# Nanobody variants against 6-carboxy-5,6,7,8-tetrahydropterin synthase

Target, bacterial 6-carboxy-5,6,7,8-tetrahydropterin synthase: MYISTKRFTGYPCTHRQWRDEGHCRFVHGYSREFSFWFKAKTLDEKGWVMDFGGFKEFKTFLDDTFDHTFLANADDPELPLFEEMHKKGIVKLRVLESVGMEGTSKFLHQKMNEYLDKKTGGRVYCFRVETRENEKNSGLYEEDKSGFSAV

Starting nanobody (VHH): QVQLQESGGGLVQAGGSLRLSCAASGRSFSDYVMGWYRQAPGKEREFVATIFRSGVTFYADSVKGRFTISRDNAKNTVYLQMNSLKPEDTAVYYCAAFNLLYATRNGYSTGGIDYWGQGTQVTVSS

Backbone model:
């Protein structure tokens, strides 16, 4: 089993945890970073798990979702205000079921594996995603797939 | 990969009701936000309703109070109950699967849609 990693950096976006009674209920921002762990039973013809120059479409998706965007929970009671801000050109709104680090990692795990299935025909699997909000904190999602487990 | 198949369209008199169904096949139906869009002749495809995995729902203003979206994750099916139908509801109705919703005042954006169904015709006569 071969393992390789890819990190995407420089995603300034904002969000809030509207149910939080502390500081996280206020709109705030981080330059998010996303790390992906890939595994494959075989290498390609160049001896790689994955050609990292082959993530152009995935990077476009990350840019569209996380680059200078405001991420809002679908159940945020202030969504009508955020939609008005978007209409006025004040925010670039994205509505998601989860805007926190752990939920973002699960979301990206799904999106990356959809991409890898198309790109590699199932040869490469992403088993871990990390979304990092700053030097101190991150959230991870891990899921093994049948036929890719060690041993 | 998700494949979506709508059913339940047809001809109905104004004031009548229809129930649309969308069967999803493939993996991970429960991982998607599901929605309905519609396209009248000569118009752009427009947002009708969405249901998040959590059960949170959104409706276009033109259908709010008349249409109800629901989902059955065990059956991999999403529904649109359409009541008090009007001639202006005449359109091809499309099932959609996606993970995010671009903001518009009435949800008309089709940006961020990952998968579309084939569409089912709804015709409301006067």
């Amino acid at each position: 089993m071969y393992i390789s990693t890819k990190r995407f950096t420089g995603y300034p976006c904002t969000h809030r945890q509207w149910r939080d009674e502390g500081h996280c209920r206020f709109v705030h921002g981080y330059s998010r970073e996303f790390s992906f762990w890939f595994k494959a039973k075989t290498l390609d013809e160049k001896g790689w798990v994955m050609d990292f120059g082959g993530f152009k479409e995935f990077k476009t998706f990350l840019d569209d979702t996380f680059d200078h965007t405001f991420l809002a929970n679908a159940d945020d009671p202030e969504l009508p205000l955020f939609e008005e801000m978007h209409k006025k050109g004040i925010v670039k709104l994205r509505v998601l079921e989860s805007v926190g680090m752990e939920g973002t990692s699960k979301f990206l795990h799904q999106k990356m594996n959809e991409y890898l299935d198309k790109k590699t025909g199932g040869r490469v699997y992403c088993f871990r995603v990390e979304t990092r909000e700053n030097e101190k904190n991150s959230g991870l999602y891990e899921e093994d797939k049948s036929g890719f487990s060690a041993v | 990969q998700v494949q979506l198949q709508e059913s339940g369209g047809g001809l109905v008199q104004a004031g009548g009701s229809l129930r649309l169904s969308c069967a999803a096949s493939g993996r991970s139906f429960s991982d998607y936000v599901m929605g309905w869009y519609r396209q009248a002749p000569g118009k752009e495809r427009e947002f009708v309703a969405t249901i998040f995995r959590s059960g949170v729902t959104f409706y276009a203003d033109s259908v709010k109070g008349r249409f109800t979206i629901s989902r059955d994750n065990a059956k991999n099916t999403v529904y649109l109950q359409m009541n008090s139908l009007k001639p202006e509801d005449t359109a091809v109705y499309y099932c959609a699967a996606f993970n995010l919703l671009y903001a518009t005042r009435n949800g008309y954006s089709t940006g961020g849609i990952d998968y579309w169904g084939q569409g089912t015709q709804v015709t409301v006569s006067s």

The site centred on the target's Leu93–Leu96 strand, with neighbouring loops and helices. The binder's CDR3 lay against the strand and reached target His86, Phe107 and Lys111, while CDR2 met target Ala74, Asp75, Leu79 and Glu97. Numbering is sequential along each chain, not by an antibody scheme.

Each variant was compared with its parent, the best design at that point. All structures and binding effects were computed and would need experimental confirmation.

## 1. Tyr102→Leu

For this binder, Tyr102→Leu was predicted to be about binding-neutral. Both side chains at this CDR3 position rested against target Arg94, suggesting that the contact did not require an aromatic ring. The parent kept tyrosine.

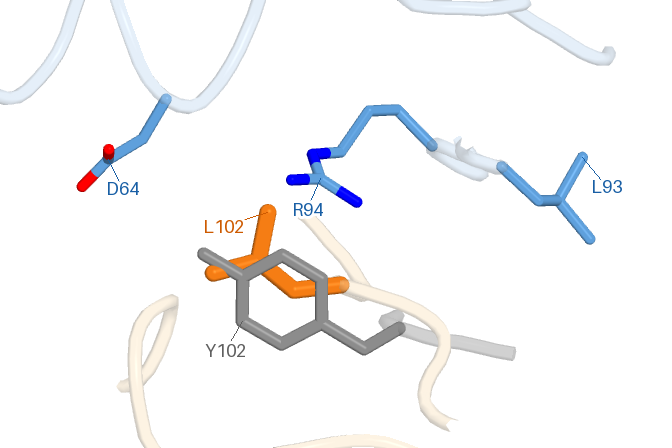
Tyr102→Leu, with the old side chain in gray, the new one in orange, and target Asp64, Leu93 and Arg94 in blue. Throughout, dashed lines are the polar contacts of just the one model drawn; a bond that most other predictions lack is treated as absent in the text.

## 2. Phe52→Ile

The model suggested that Phe52→Ile lowered affinity. The CDR2 phenylalanine had covered target Ala74, Val95, Leu96 and Glu97, whereas the variant could not be placed reliably. A shorter, branched side chain may have been unable to span that patch as the flat ring did. Phenylalanine stayed.

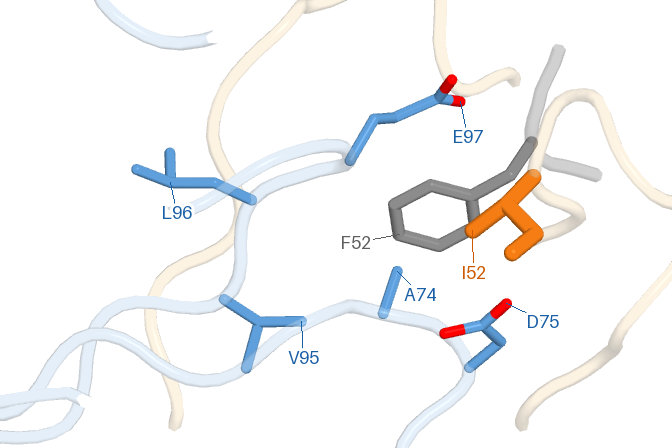
Phe52→Ile beside target Ala74, Val95, Leu96 and Glu97.

## 3. Gly111→Arg

Gly111→Arg was modelled as probably a better binder. The CDR3 glycine had made no consistent target contact, and arginine brought a positive charge near target Arg94, which does not explain a gain. Elsewhere, binder Val56 newly touched target Ala74, and binder Phe58 reached target Val95, so the benefit may have been indirect. This variant became the parent.

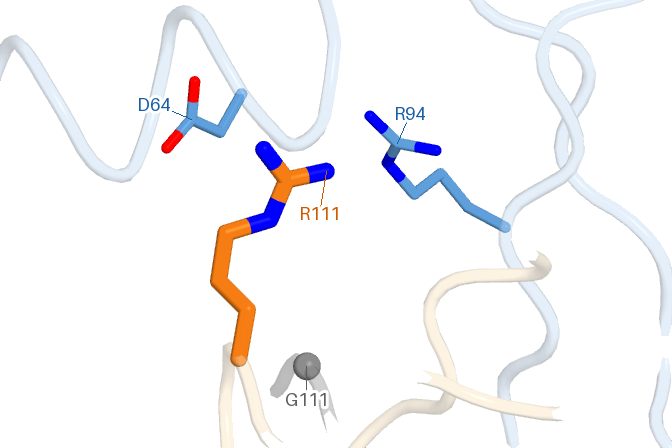
Gly111→Arg with target Asp64 and Arg94.

## 4. Asp114→Glu

Asp114→Glu was predicted to hinder binding severely. The CDR3 aspartate had formed a salt bridge with target Lys111 while lying near the negatively charged target Glu114. With glutamate, no dependable binding geometry emerged. Since the charge was unchanged, the extra methylene may have upset the balance between attraction and repulsion. The mutation was dropped.

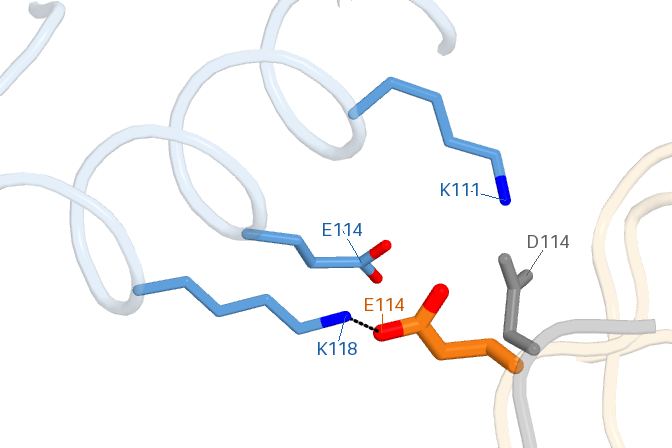
Binder Asp114→Glu with target Lys111, Glu114 and Lys118.

## 5. Tyr102→Gln

Tyr102→Gln left computed affinity lower than before. In this parent, the tyrosine lay against target Asp64 and Arg94 and hydrogen-bonded to target Thr65. Glutamine kept only the Arg94 contact. Binder Leu100 also lost target Phe107, and binder Arg111 no longer sat close to target Arg94.

Leucine's earlier tolerance suggested that nonpolar bulk mattered here, although it was tested in a different parent. Tyrosine was retained.

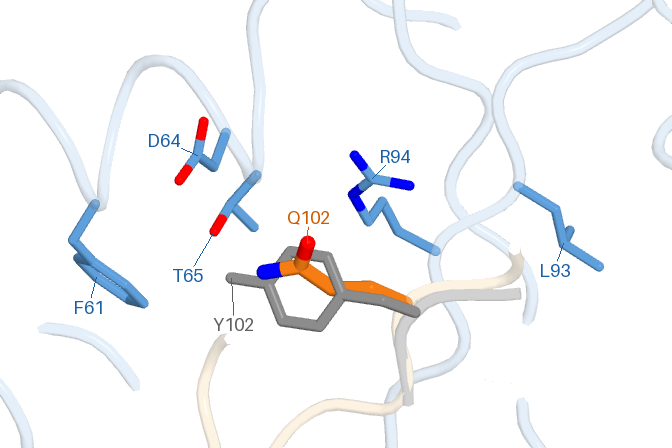
Tyr102→Gln near target Asp64, Thr65 and Arg94.

## 6. Asn99→Thr

The prediction marked Asn99→Thr as probably a neutral change. The CDR3 asparagine had touched target Phe107 and hydrogen-bonded to target Gln110. Threonine kept the former contact and exchanged the hydrogen bond for contact with target Lys111, apparently an even trade. The parent was unchanged.

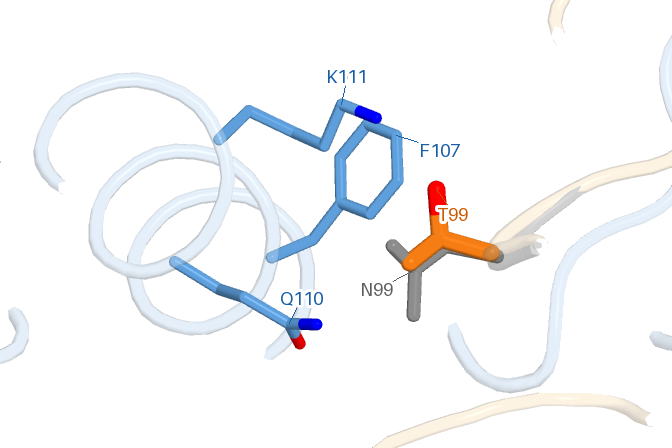
Asn99→Thr with target Phe107, Gln110 and Lys111.

## 7. Tyr108→Asn

For this binder, Tyr108→Asn was expected to hinder binding greatly. The CDR3 tyrosine had hydrogen-bonded to target Glu83 and leaned on target Val95, but the variant's placement was uncertain. Asparagine can form hydrogen bonds, yet it probably lacked the reach and nonpolar surface to serve both partners. Tyrosine stayed.

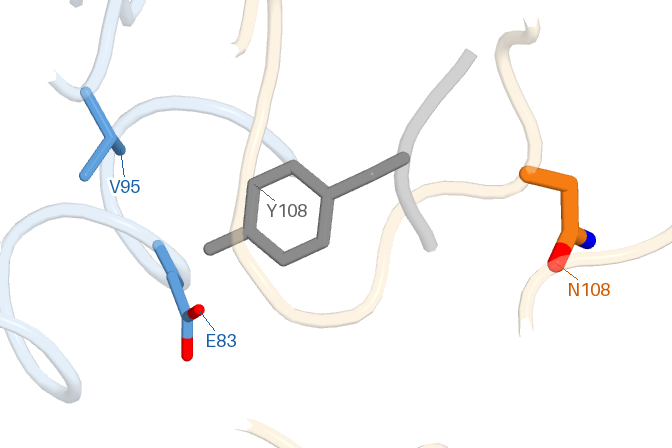
Tyr108→Asn, with the variant superimposed on the parent's pose beside target Glu83 and Val95.

## 8. Leu100→Arg

The model suggested that Leu100→Arg reduced affinity. The CDR3 leucine had nestled against target Arg94, Leu96 and Phe107. Arginine touched target Phe61 and Leu96 but placed its charge near target Lys111, and binder Asn99 lost its hydrogen bond to target Gln110. A largely hydrophobic patch bordered by positive charge probably suited arginine poorly. Leucine was kept.

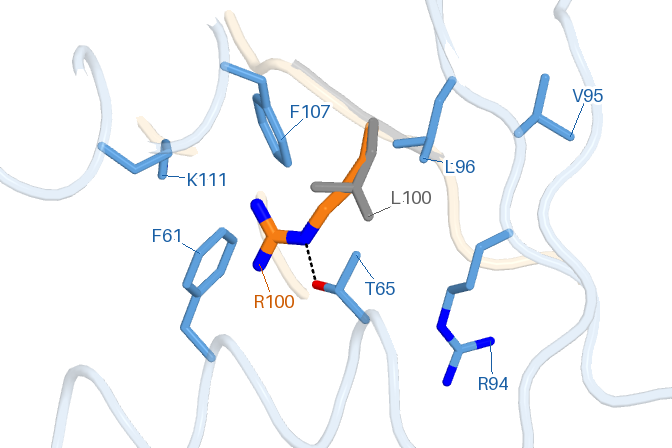
Leu100→Arg among target Phe61, Arg94, Leu96, Phe107 and Lys111.

## 9. Tyr108→Leu

Tyr108→Leu was modelled as probably a far worse binder. No convincing bound arrangement was found. Leucine offered nonpolar surface that might suit target Val95, but it had neither a ring nor a hydroxyl for target Glu83, suggesting that hydrophobicity alone was insufficient. The variant was set aside.

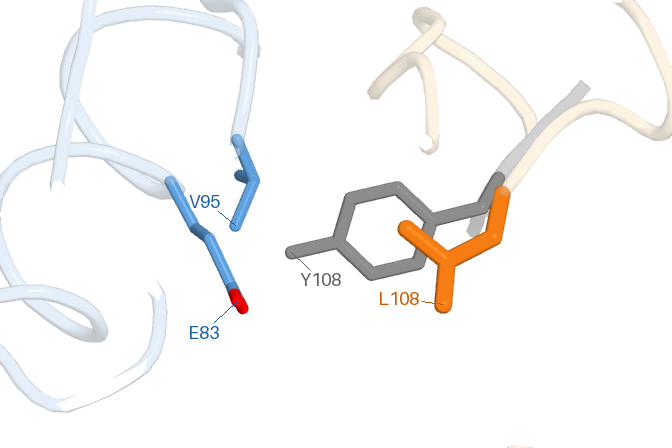
Tyr108→Leu with target Glu83 and Val95.

## 10. Asn99→Ser

Asn99→Ser was computed to be roughly binding-neutral. Serine still touched target Phe107 but lacked the hydrogen bond to target Gln110. Binder Leu101 gained packing against target Val95, while binder Ser54 lost a backbone hydrogen bond with target Glu97. As with threonine, the Gln110 bond appeared dispensable. The parent kept asparagine.

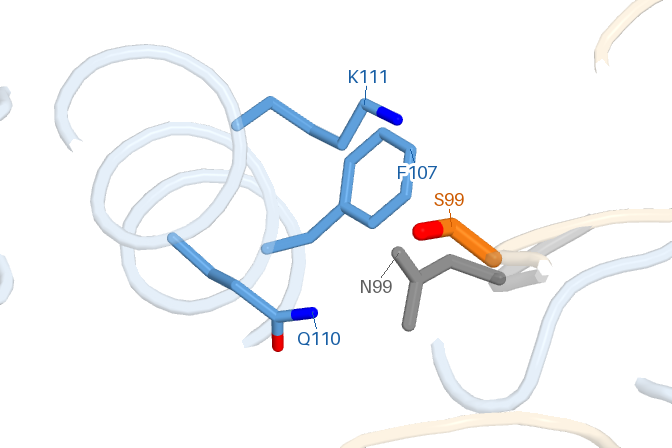
Asn99→Ser beside target Phe107, Gln110 and Lys111.

## 11. Tyr108→Lys

Tyr108→Lys left predicted affinity below the parent's. Lysine could in principle have paired with target Glu83, but it made no persistent target contact. Binder Phe58 also lost target Val95, binder Ala103 stopped packing against target His86, and binder Tyr102 lost its hydrogen bond to target Thr65.

Together, the replacements at position 108 suggested a need for both a rigid ring and a polar tip. Tyrosine remained.

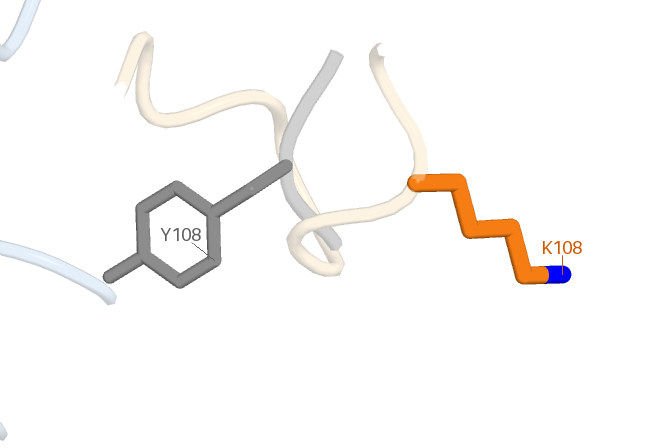
Tyr108→Lys, with the parent superimposed on the variant's pose and no target residue near enough to draw.

## 12. Leu101→Tyr

The prediction marked Leu101→Tyr as probably a much poorer binder. This CDR3 leucine had shared a main-chain hydrogen bond with the backbone of target Val95, and the variant had no trustworthy pose. Tyrosine has the same backbone groups, so its bulk may have kept the loop from settling against the strand. Leucine stayed.

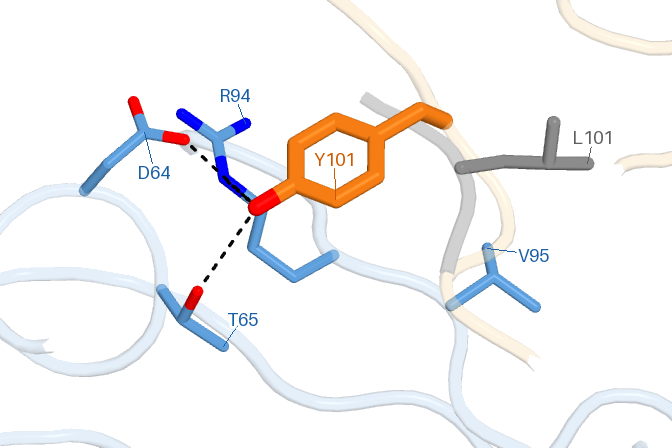
Leu101→Tyr near target Asp64, Thr65, Arg94 and Val95.

## 13. Val56→Arg

For this binder, Val56→Arg was predicted to hinder binding strongly. The CDR2 valine had sat against target Ala74 and Asp75, whereas the variant's position on the target was unresolved. Despite the nearby negative charge, arginine may have been too large for this close approach to the loop. The parent kept valine.

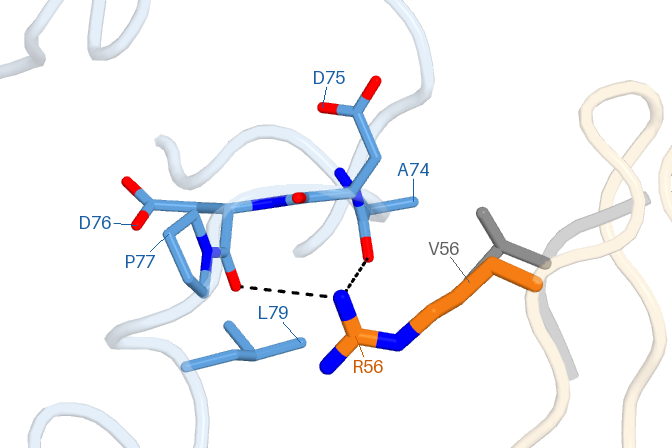
Val56→Arg with target Ala74, Asp75, Asp76, Pro77 and Leu79.

## 14. Asn99→Leu

The model suggested that Asn99→Leu raised affinity. Leucine gave up the hydrogen bond to target Gln110 and instead fitted against target Phe107, Gln110 and Lys111. Its larger nonpolar surface probably covered the aromatic ring and neighbouring side-chain carbons better than asparagine, serine or threonine could. The mutation was carried forward alongside binder Arg111.

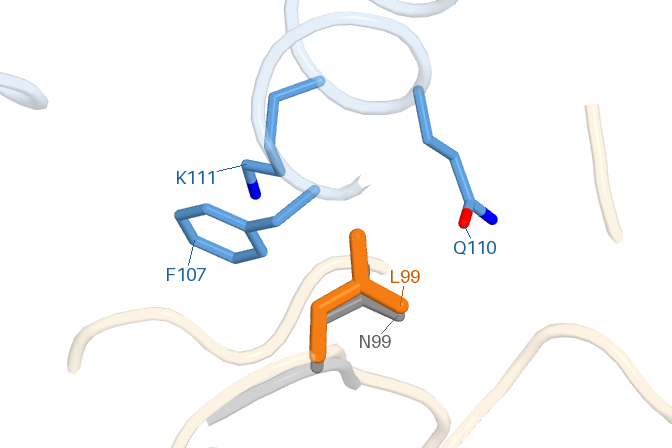
Asn99→Leu with target Phe107, Gln110 and Lys111.

## 15. Phe58→Ile

Phe58→Ile was modelled as probably a better binder. The CDR2 phenylalanine had touched target Ala74, Leu79 and Val95, and isoleucine kept only Leu79, so its own contacts did not explain the gain. Binder Tyr108, however, newly packed against target Glu83, and removing the ring may have given it room to settle. This variant became the parent.

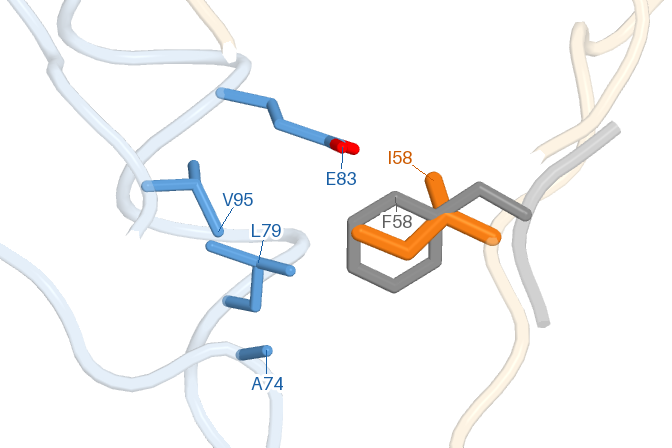
Phe58→Ile beside target Ala74, Leu79, Glu83 and Val95.

## Best design

The best design combined Phe58→Ile, Asn99→Leu and Gly111→Arg. It was predicted to bind far better than the start, with a confidently modelled interface.

Final nanobody: QVQLQESGGGLVQAGGSLRLSCAASGRSFSDYVMGWYRQAPGKEREFVATIFRSGVTIYADSVKGRFTISRDNAKNTVYLQMNSLKPEDTAVYYCAAFLLLYATRNGYSTRGIDYWGQGTQVTVSS

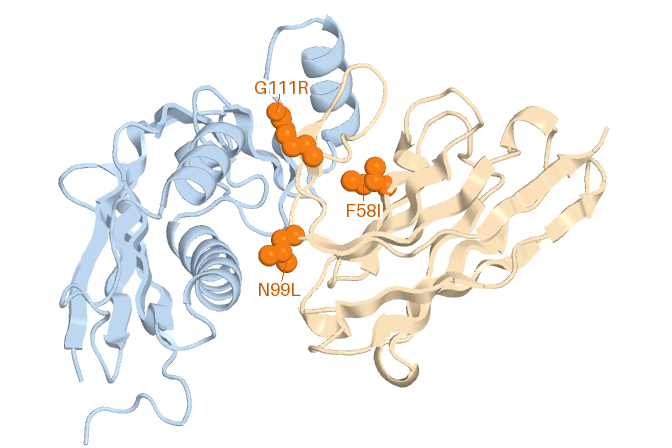
The final complex, with the target in pale blue, the binder in pale orange, and the mutated side chains Ile58, Leu99 and Arg111 as orange spheres.

## What the target wants from a binder

The predictions favoured a CDR3 that paired its backbone with the target strand, binder Leu101 with target Val95 and binder Ala103 with target Leu93. Leucines at binder positions 99 and 100 suited the hydrophobic surface around target Phe107. Binder Tyr108 spanned target Glu83 and Val95, binder Tyr102 supplied bulk against target Arg94, and the short binder Asp114 paired with target Lys111. Arginine was preferred to glycine at binder position 111, for unclear reasons.

In CDR2, the predictions favoured an aromatic ring at 52 and compact nonpolar side chains at 56 and 58. Salt bridges from binder Arg53 and Arg27 to target Glu97 and Asp117, respectively, were present but were not tested by mutation.

The predicted changes to avoid in the binder were removing the ring at 52 or 108, placing arginine at 56 or 100, enlarging 101 to tyrosine, putting glutamine at 102, and lengthening the acid at 114.